# A minibinder for an Oryzias cystatin domain-containing protein

The target is a cystatin domain-containing protein from Oryzias.

Target sequence: MYMDGVCAFPFFAALLTVGSAQGLPGGPTDINANDPEVQAALKFAMKEYNKGSSDQYLYVVVDVIRVQGQVVEGYNYFLTVKIAKTLCRKNSNVSGCSPISNSPMAKTYECTFVVWSRPWLNDIQLMEQQCHQLHS

Starting binder sequence: DLFEDYEKLSPEEKRRIAGAFYKYLVFLLGQGKKEEARKLHEKHGKKYLGKNHRIYNSIKQIVEQ

Here is the predicted structure of the unmutated complex.
């Protein structure tokens, strides 16, 4: 495979960009939660959250508070969402799981996820997860 | 055009080219060469990054500011 100048982009240039990606102009910028690529990143983050959770019940997103994106050596999604416990068990094969409401069993969290996407490598990773329980 | 037959390439080959193009843009931006990155993105950005609309638009915003 040959490209004019791009395929010849040397190993040295990759080394130079690794340490400087965080200093790119613009920094993180707000993006629309309805963006299909944002929705995909959020689905991935929630899959990882529920997989790692010790709770037997699935949690779902009930509010998208803020979404930011950042150009790095890939693309970072910063997702701030409210999630809530449902009555669906993680090992059940049901759809349409609704959050628990008006019950002592209700639990909600505000979570921030950092998802790093490199579509050209078919790579997506959850880099950070921070959640704190919300009290009503 | 950098690749006359780009559209005929396999998805894997297209991804490798798009990745190389993106890395070069990020390199130029990291070096403070914003105008060079802008020209390259304007000429080829839709072709190589257009499938990744969020990424394409994010680069556009950076180089046009």
């Amino acid at each position: 495979m040959y490209m004019d100048g791009v395929c010849a982009f040397p190993f040295f240039a990759a080394l130079l960009t690794v340490g400087s990606a965080q200093g790119l102009p613009g920094g993180p910028t707000d993006i629309n939660a309805n963006d299909p690529e944002v929705q995909a990143a959020l689905k991935f983050a929630m899959k990882e959250y529920n997989k790692g959770s010790s709770d037997q019940y699935l949690y779902v997103v009930v509010d998208v508070i803020r979404v930011q994106g950042q150009v790095v050596e890939g693309y970072n999604y910063f997702l701030t969402v409210k999630i809530a416990k449902t009555l669906c068990r993680k090992n059940s094969n049901v759809s349409g799981c609704s959050p628990i409401s008006n019950s002592p069993m209700a639990k909600t969290y505000e979570c921030t996820f950092v998802v790093w996407s490199r579509p050209w490598l078919n790579d997506i990773q959850l880099m950070e997860q921070q959640c704190h329980q919300l009290h009503s | 055009d950098l690749f006359e037959d780009y559209e005929k390439l396999s998805p894997e080959e297209k991804r490798r080219i798009a990745g190389a193009f993106y890395k070069y843009l990020v390199f130029l931006l990291g070096q403070g060469k914003k105008e060079e990155a802008r020209k390259l993105h304007e000429k080829h950005g839709k072709k190589y990054l257009g499938k990744n609309h969020r990424i394409y638009n994010s680069i556009k915003q950076i180089v046009e500011q």

All structures and outcomes here are computational predictions, assessed at the binding interface, rather than measurements.

## Binder helices 2 and 4

The first mutant carries Phe27Lys, and its predicted affinity falls far below that of the starting design. Phe27, in helix 2, rests against target Leu16 and Thr17. With lysine there, no reliable complex is predicted, probably because a charged side chain suits this largely nonpolar contact poorly.

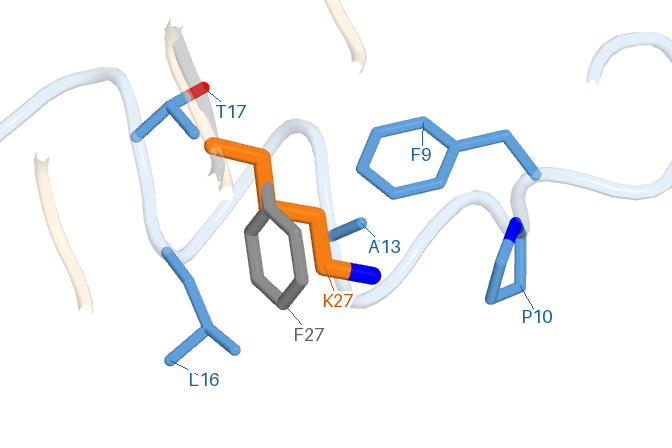
Phe27Lys overlaid on the earlier pose, with the old side chain gray, the new one orange and target residues, including Leu16 and Thr17, blue. Only one of the repeated predictions is pictured each time, with dashes for its possible hydrogen bonds; the description keeps to bonds found in a majority of the models.

Combining Tyr22Met, Phe27Gly and Asn52Ile gives a mutant expected to bind far more weakly than the start. Tyr22, in helix 2, lies against target Val71, Gly74 and Trp120 and hydrogen-bonds to the backbone of Val72 and Gly74, while binder loop residue Asn52 only grazes the target. Losing two aromatic rings may explain why the mutant has no dependable placement, but the three effects cannot be separated.

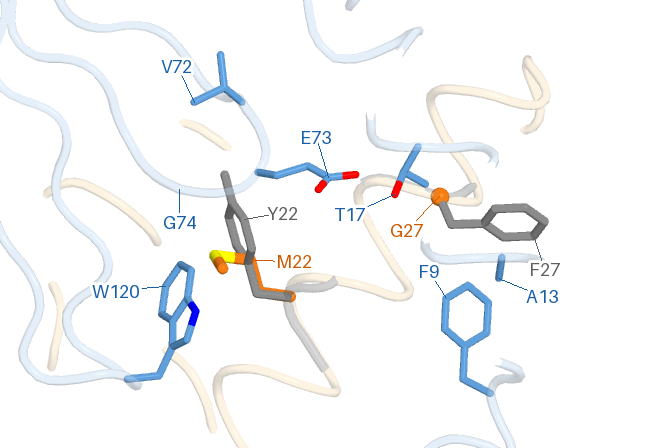
Tyr22Met and Phe27Gly overlaid on the earlier pose, near target Thr17, Val72, Gly74 and Trp120.

After Arg15Phe, Leu29Tyr and Arg54Phe, the binder is predicted to hold the target much more loosely. In helix 2, Arg15 meets target Trp120 and Asn122, and Leu29 brushes target Leu24. Arg54, in helix 4, contacts target Ile31, Glu37, Tyr75 and Tyr77 and forms a salt bridge with Asp35. Phenylalanine cannot pair with that charge, which may be one reason no convincing complex emerges.

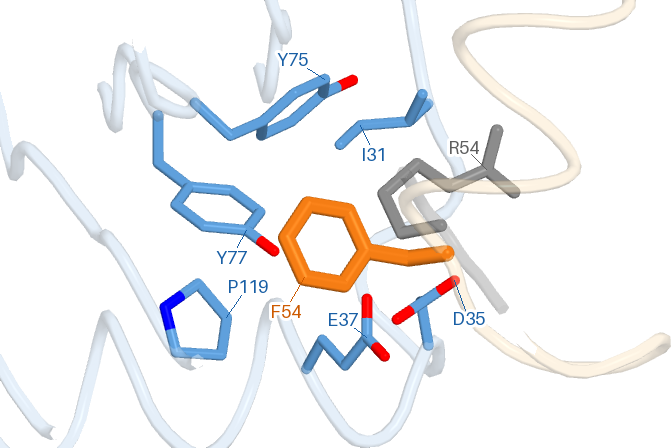
Arg54Phe overlaid on the earlier pose, among target Ile31, Asp35, Glu37, Tyr75 and Tyr77.

The modelled grip of the Arg15Trp, Tyr22Ile and Leu29Trp mutant is far looser than that of the start. Isoleucine lacks the hydroxyl that Tyr22 offers the target backbone, and the tryptophans add bulk at positions near target Trp120 and Leu24. The binder's placement is too uncertain to say which matters most.

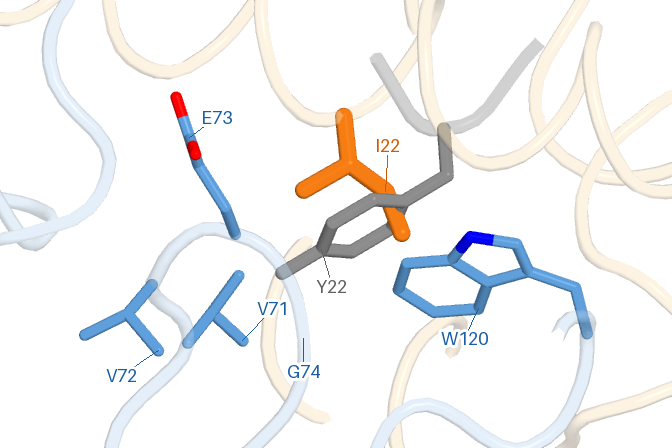
Tyr22Ile beside target Val71 to Gly74 and Trp120.

With Gly19Lys, predicted affinity worsens. Gly19, in helix 2, lies just within reach of target Trp120, whereas lysine finds no lasting partner and the binder shifts. There may be little room for a long side chain here. The start remains the best design so far.

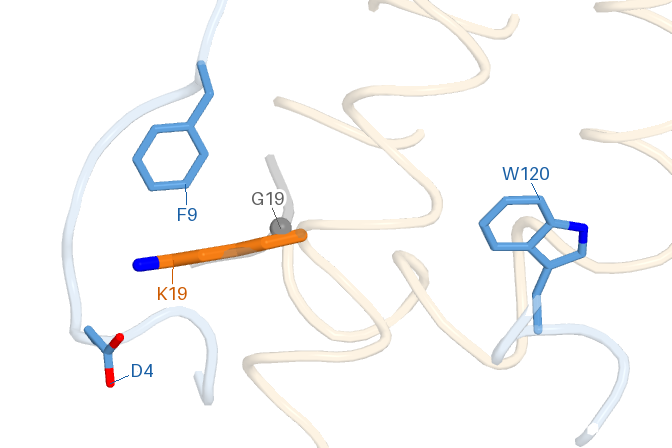
Gly19Lys with target Asp4, Phe9 and Trp120.

## The binder loop at position 51 and the face of helix 2

The Lys51Tyr mutant is computed to bind more strongly and becomes the best design so far. Lys51, in the loop before helix 4, hardly reaches target Glu37. Tyrosine instead settles against target Pro119 as the binder shifts. Aromatic rings often pack well on proline, a plausible source of the gain.

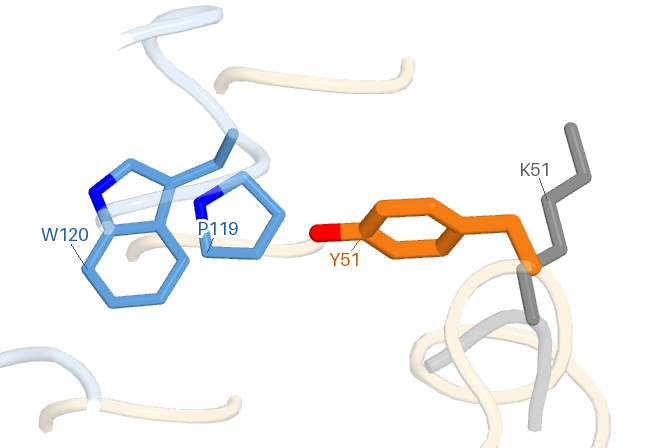
Lys51Tyr beside target Pro119 and Trp120.

After Gly30Arg is added, the binder is predicted to hold on more tightly, and the substitution is kept. Gly30, in helix 2, only skims target Leu24. Arginine lies against that leucine and hydrogen-bonds to the backbone of target Gln22, so its long carbon stem and polar tip both seem useful along this loop. Binder Asn52 also gains contact with target Glu37.

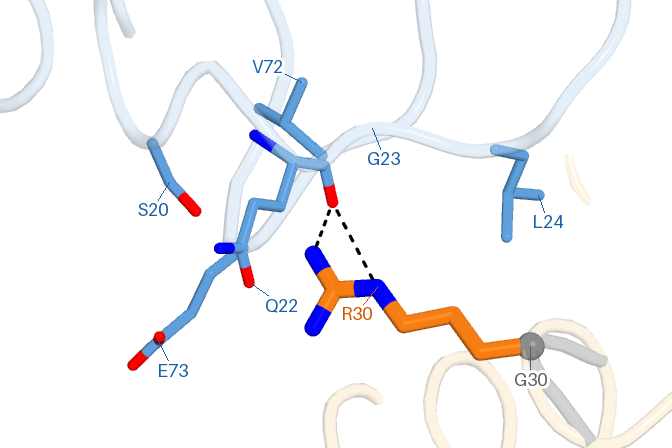
Gly30Arg near target Ser20, Gln22, Gly23 and Leu24.

The Tyr22His mutant's modelled grip is tighter than before, so it too is carried forward. In the preceding design, Tyr22 touches target Gly74 and Trp120 and hydrogen-bonds only to the Gly74 backbone. Histidine keeps these contacts, bonds to the target Val72 backbone and meets Glu73, suggesting that a compact polar ring fits well here. Elsewhere, binder Arg54 gains a backbone hydrogen bond to target Glu37 and binder Ile55 reaches target Tyr75, while binder Asn52 leaves target Pro119.

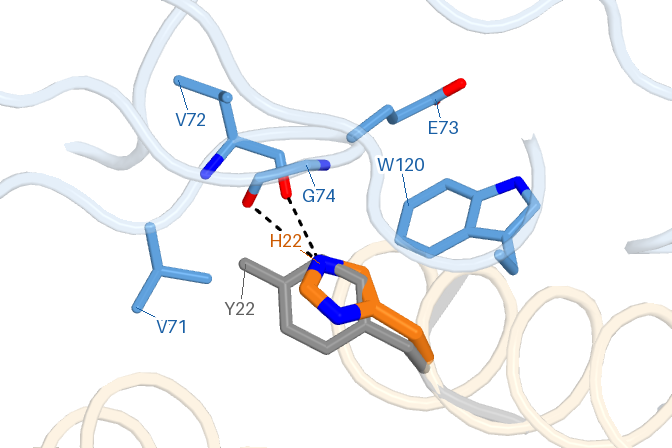
Tyr22His near target Val72, Glu73, Gly74 and Trp120, with the old binder overlaid on the new pose.

With Tyr51Trp, predicted affinity drops sharply. The tyrosine's contact with target Pro119 disappears, tryptophan finds no stable replacement, and the binder sits in a different orientation. The larger ring may not fit where tyrosine does.

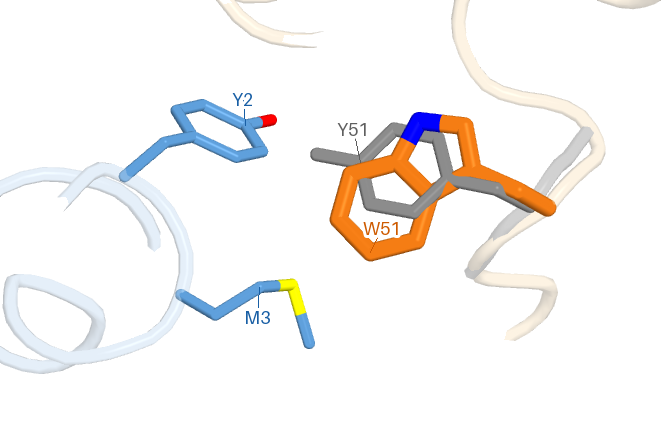
Tyr51Trp with target Tyr2 and Met3, the old binder overlaid on the new pose.

The Tyr51Phe mutant is expected to bind far more weakly than the best design so far. Only a hydroxyl is removed, yet the binder can no longer be placed reliably. Tyrosine's packing against target Pro119 does not explain this sensitivity. Tyr51 stays.

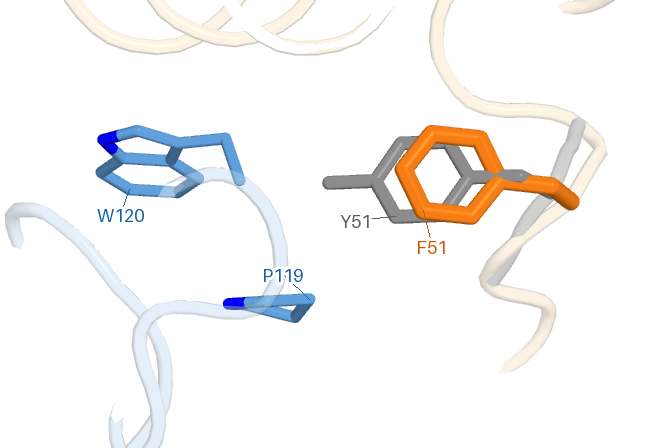
Tyr51Phe overlaid on the earlier pose, beside target Pro119 and Trp120.

## Around target Trp120 and Glu73

After Arg15Asn, Lys23Ser and Asn52Phe, the binder is predicted to hold the target more tightly, and all three enter the best design so far. Asn15 keeps arginine's contact with target Trp120. Position 23, in helix 2, trades contact with that tryptophan for a hydrogen bond to target Glu73, and position 52 moves from target Glu37 onto Pro119 and Trp120.

As the binder shifts, its Ile55 also reaches Trp120, its Tyr51 leaves Pro119, and its His53 loses a backbone hydrogen bond to Glu37. Better nonpolar cover of the two target rings may outweigh these losses, though no single substitution can take the credit.

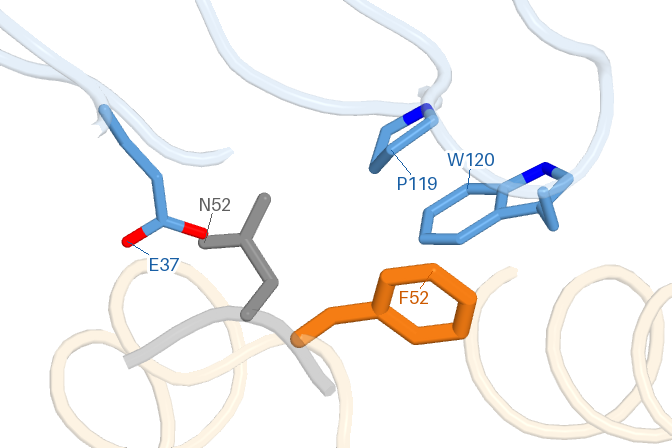
Asn52Phe with target Glu37, Pro119 and Trp120.

The Ser23Arg mutant's computed grip is much looser than before. Serine hydrogen-bonds to target Glu73, and although arginine could in principle pair with that acid, no trustworthy complex results. The site may now need a short side chain more than a complementary charge.

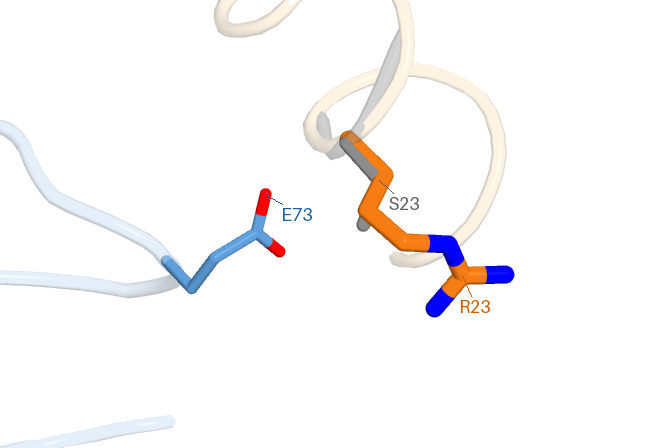
Ser23Arg overlaid on the earlier pose, beside target Glu73.

With Ala18Lys, predicted affinity is about unchanged. Either residue at this helix 2 position makes only glancing contact with target Trp120, so the extra length and charge appear to add little. Ala18 is retained.

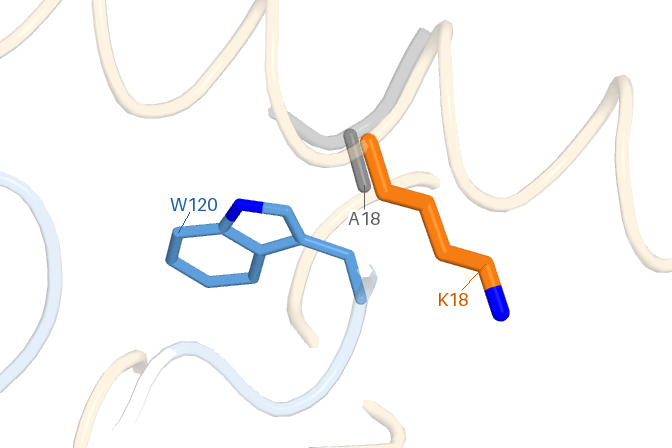
Ala18Lys beside target Trp120.

The mutant with His22Tyr, Leu29Ile and Phe52Tyr is expected to bind far more weakly than the best design so far. Tyr22 keeps histidine's contacts and adds target Val71, Ile29 rests on target Leu24, and Tyr52 still covers target Pro119 and Trp120. Binder His53 and Ile62 even gain contacts, with target Glu37 and Leu24 respectively. The contacts do not explain the loss, a reminder that touching more of the target need not help.

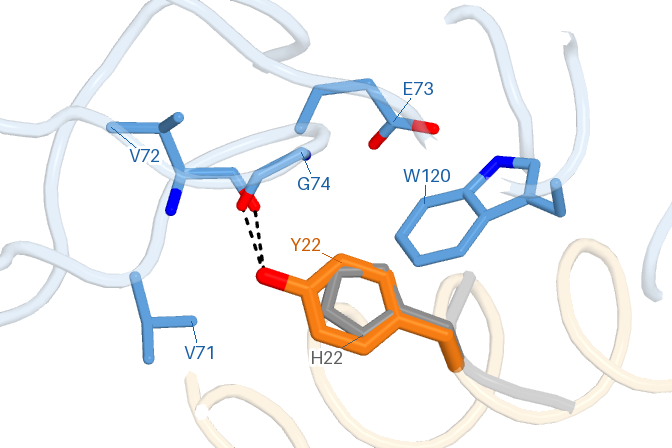
His22Tyr near target Val71 to Gly74 and Trp120, with the old binder overlaid on the new pose.

After Ala18Trp, His22Tyr and Ser23Tyr, the modelled hold is much looser. Trp18 remains at the fringe of target Trp120, and Tyr22 again preserves the backbone hydrogen bonds. Tyr23 leans on target Glu73 and Trp120 but lacks serine's hydrogen bond. This fits a preference for a small polar residue at 23, although His22Tyr, shared with the previous mutant, may also contribute.

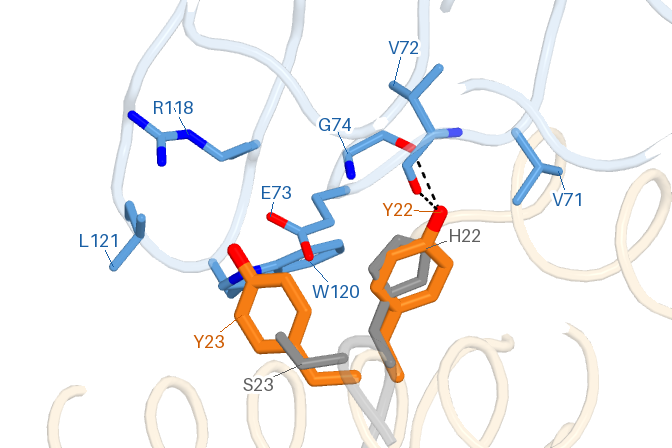
His22Tyr and Ser23Tyr with target Val71 to Gly74, Arg118, Trp120 and Leu121.

## Target Tyr75 and the neighboring loops

The Ser58Leu mutant's predicted grip is far looser than that of the best design so far. Ser58, in helix 4, both touches and hydrogen-bonds to target Tyr75, while leucine can only touch it. The binder shifts, and its Arg54 loses contact with target Ile31 and its backbone hydrogen bond to Glu37. Replacing the hydroxyl with a bulkier group seems to unsettle the nearby interface too.

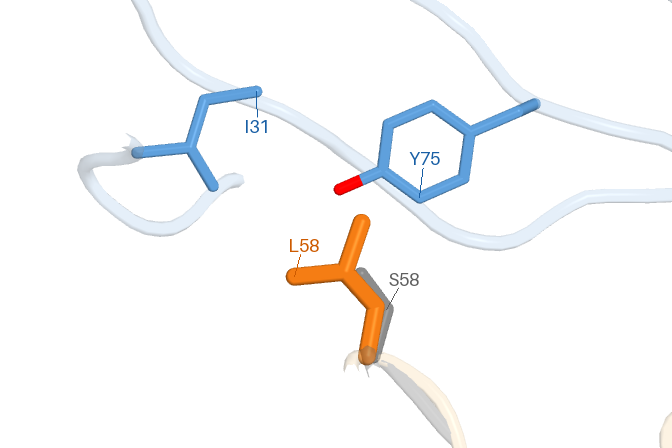
Ser58Leu with target Ile31 and Tyr75, the old binder overlaid on the new pose.

With His22Val, Val26Arg and Phe52Trp, computed affinity worsens greatly. Val22 touches target Trp120 but loses histidine's backbone hydrogen bonds, while Trp52 keeps phenylalanine's partners. In helix 2, where Val26 makes only light contact, Arg26 forms a salt bridge with target Glu73 and bonds to the backbone of Ser20 and Gln22.

The binder shifts and picks up target Tyr2, Pro10 and Phe11, but its Arg30, Arg54 and Ser58 lose packing against target Leu24, Glu37 and Tyr75, respectively. The new contacts apparently fail to repay these losses, and none of the three substitutions is kept.

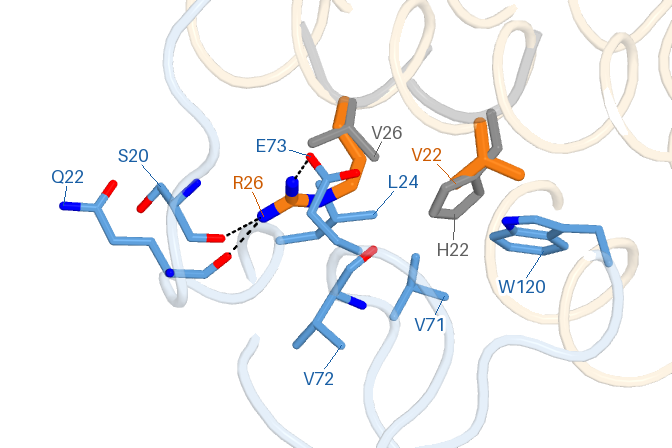
Val26Arg and His22Val near target Ser20, Gln22, Glu73 and Trp120, with the old binder overlaid on the new pose.

## The whole interface

The best design overall carries Arg15Asn, Tyr22His, Lys23Ser, Gly30Arg, Lys51Tyr and Asn52Phe. It is predicted to bind far more strongly than the start, with a confidently modelled interface.

Final binder sequence: DLFEDYEKLSPEEKNRIAGAFHSYLVFLLRQGKKEEARKLHEKHGKKYLGYFHRIYNSIKQIVEQ

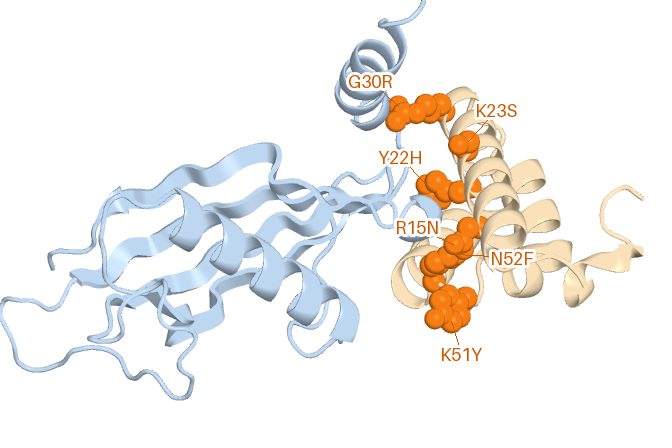
The final complex, with the target pale blue, the binder pale orange and side chains that differ from the start shown as orange spheres.

Along helix 2, the predictions favor side chains that hydrogen-bond to the target: histidine at 22 for the Val72 and Gly74 backbone, a small serine at 23 for Glu73, and a long arginine at 30 that lies on Leu24 and reaches the Ser20 and Gln22 backbone. Around target Pro119 and Trp120, they favor nonpolar cover from binder Phe52 and Ile55, with Asn15 alongside. Tyrosine is the preferred residue among those tried at binder position 51, although its proline contact does not persist in the final design.

On helix 4, the favored design keeps a positive Arg54 against target Asp35, a small hydroxyl-bearing Ser58 against target Tyr75, and nonpolar Ile59 and Ile62 against target Val71.

The predictions argue against lysine at binder positions 19 and 27, arginine at 23, phenylalanine or tryptophan at 51, and leucine at 58. More broadly, they favor preserving well-placed hydrogen bonds over adding bulk for the sake of extra contact.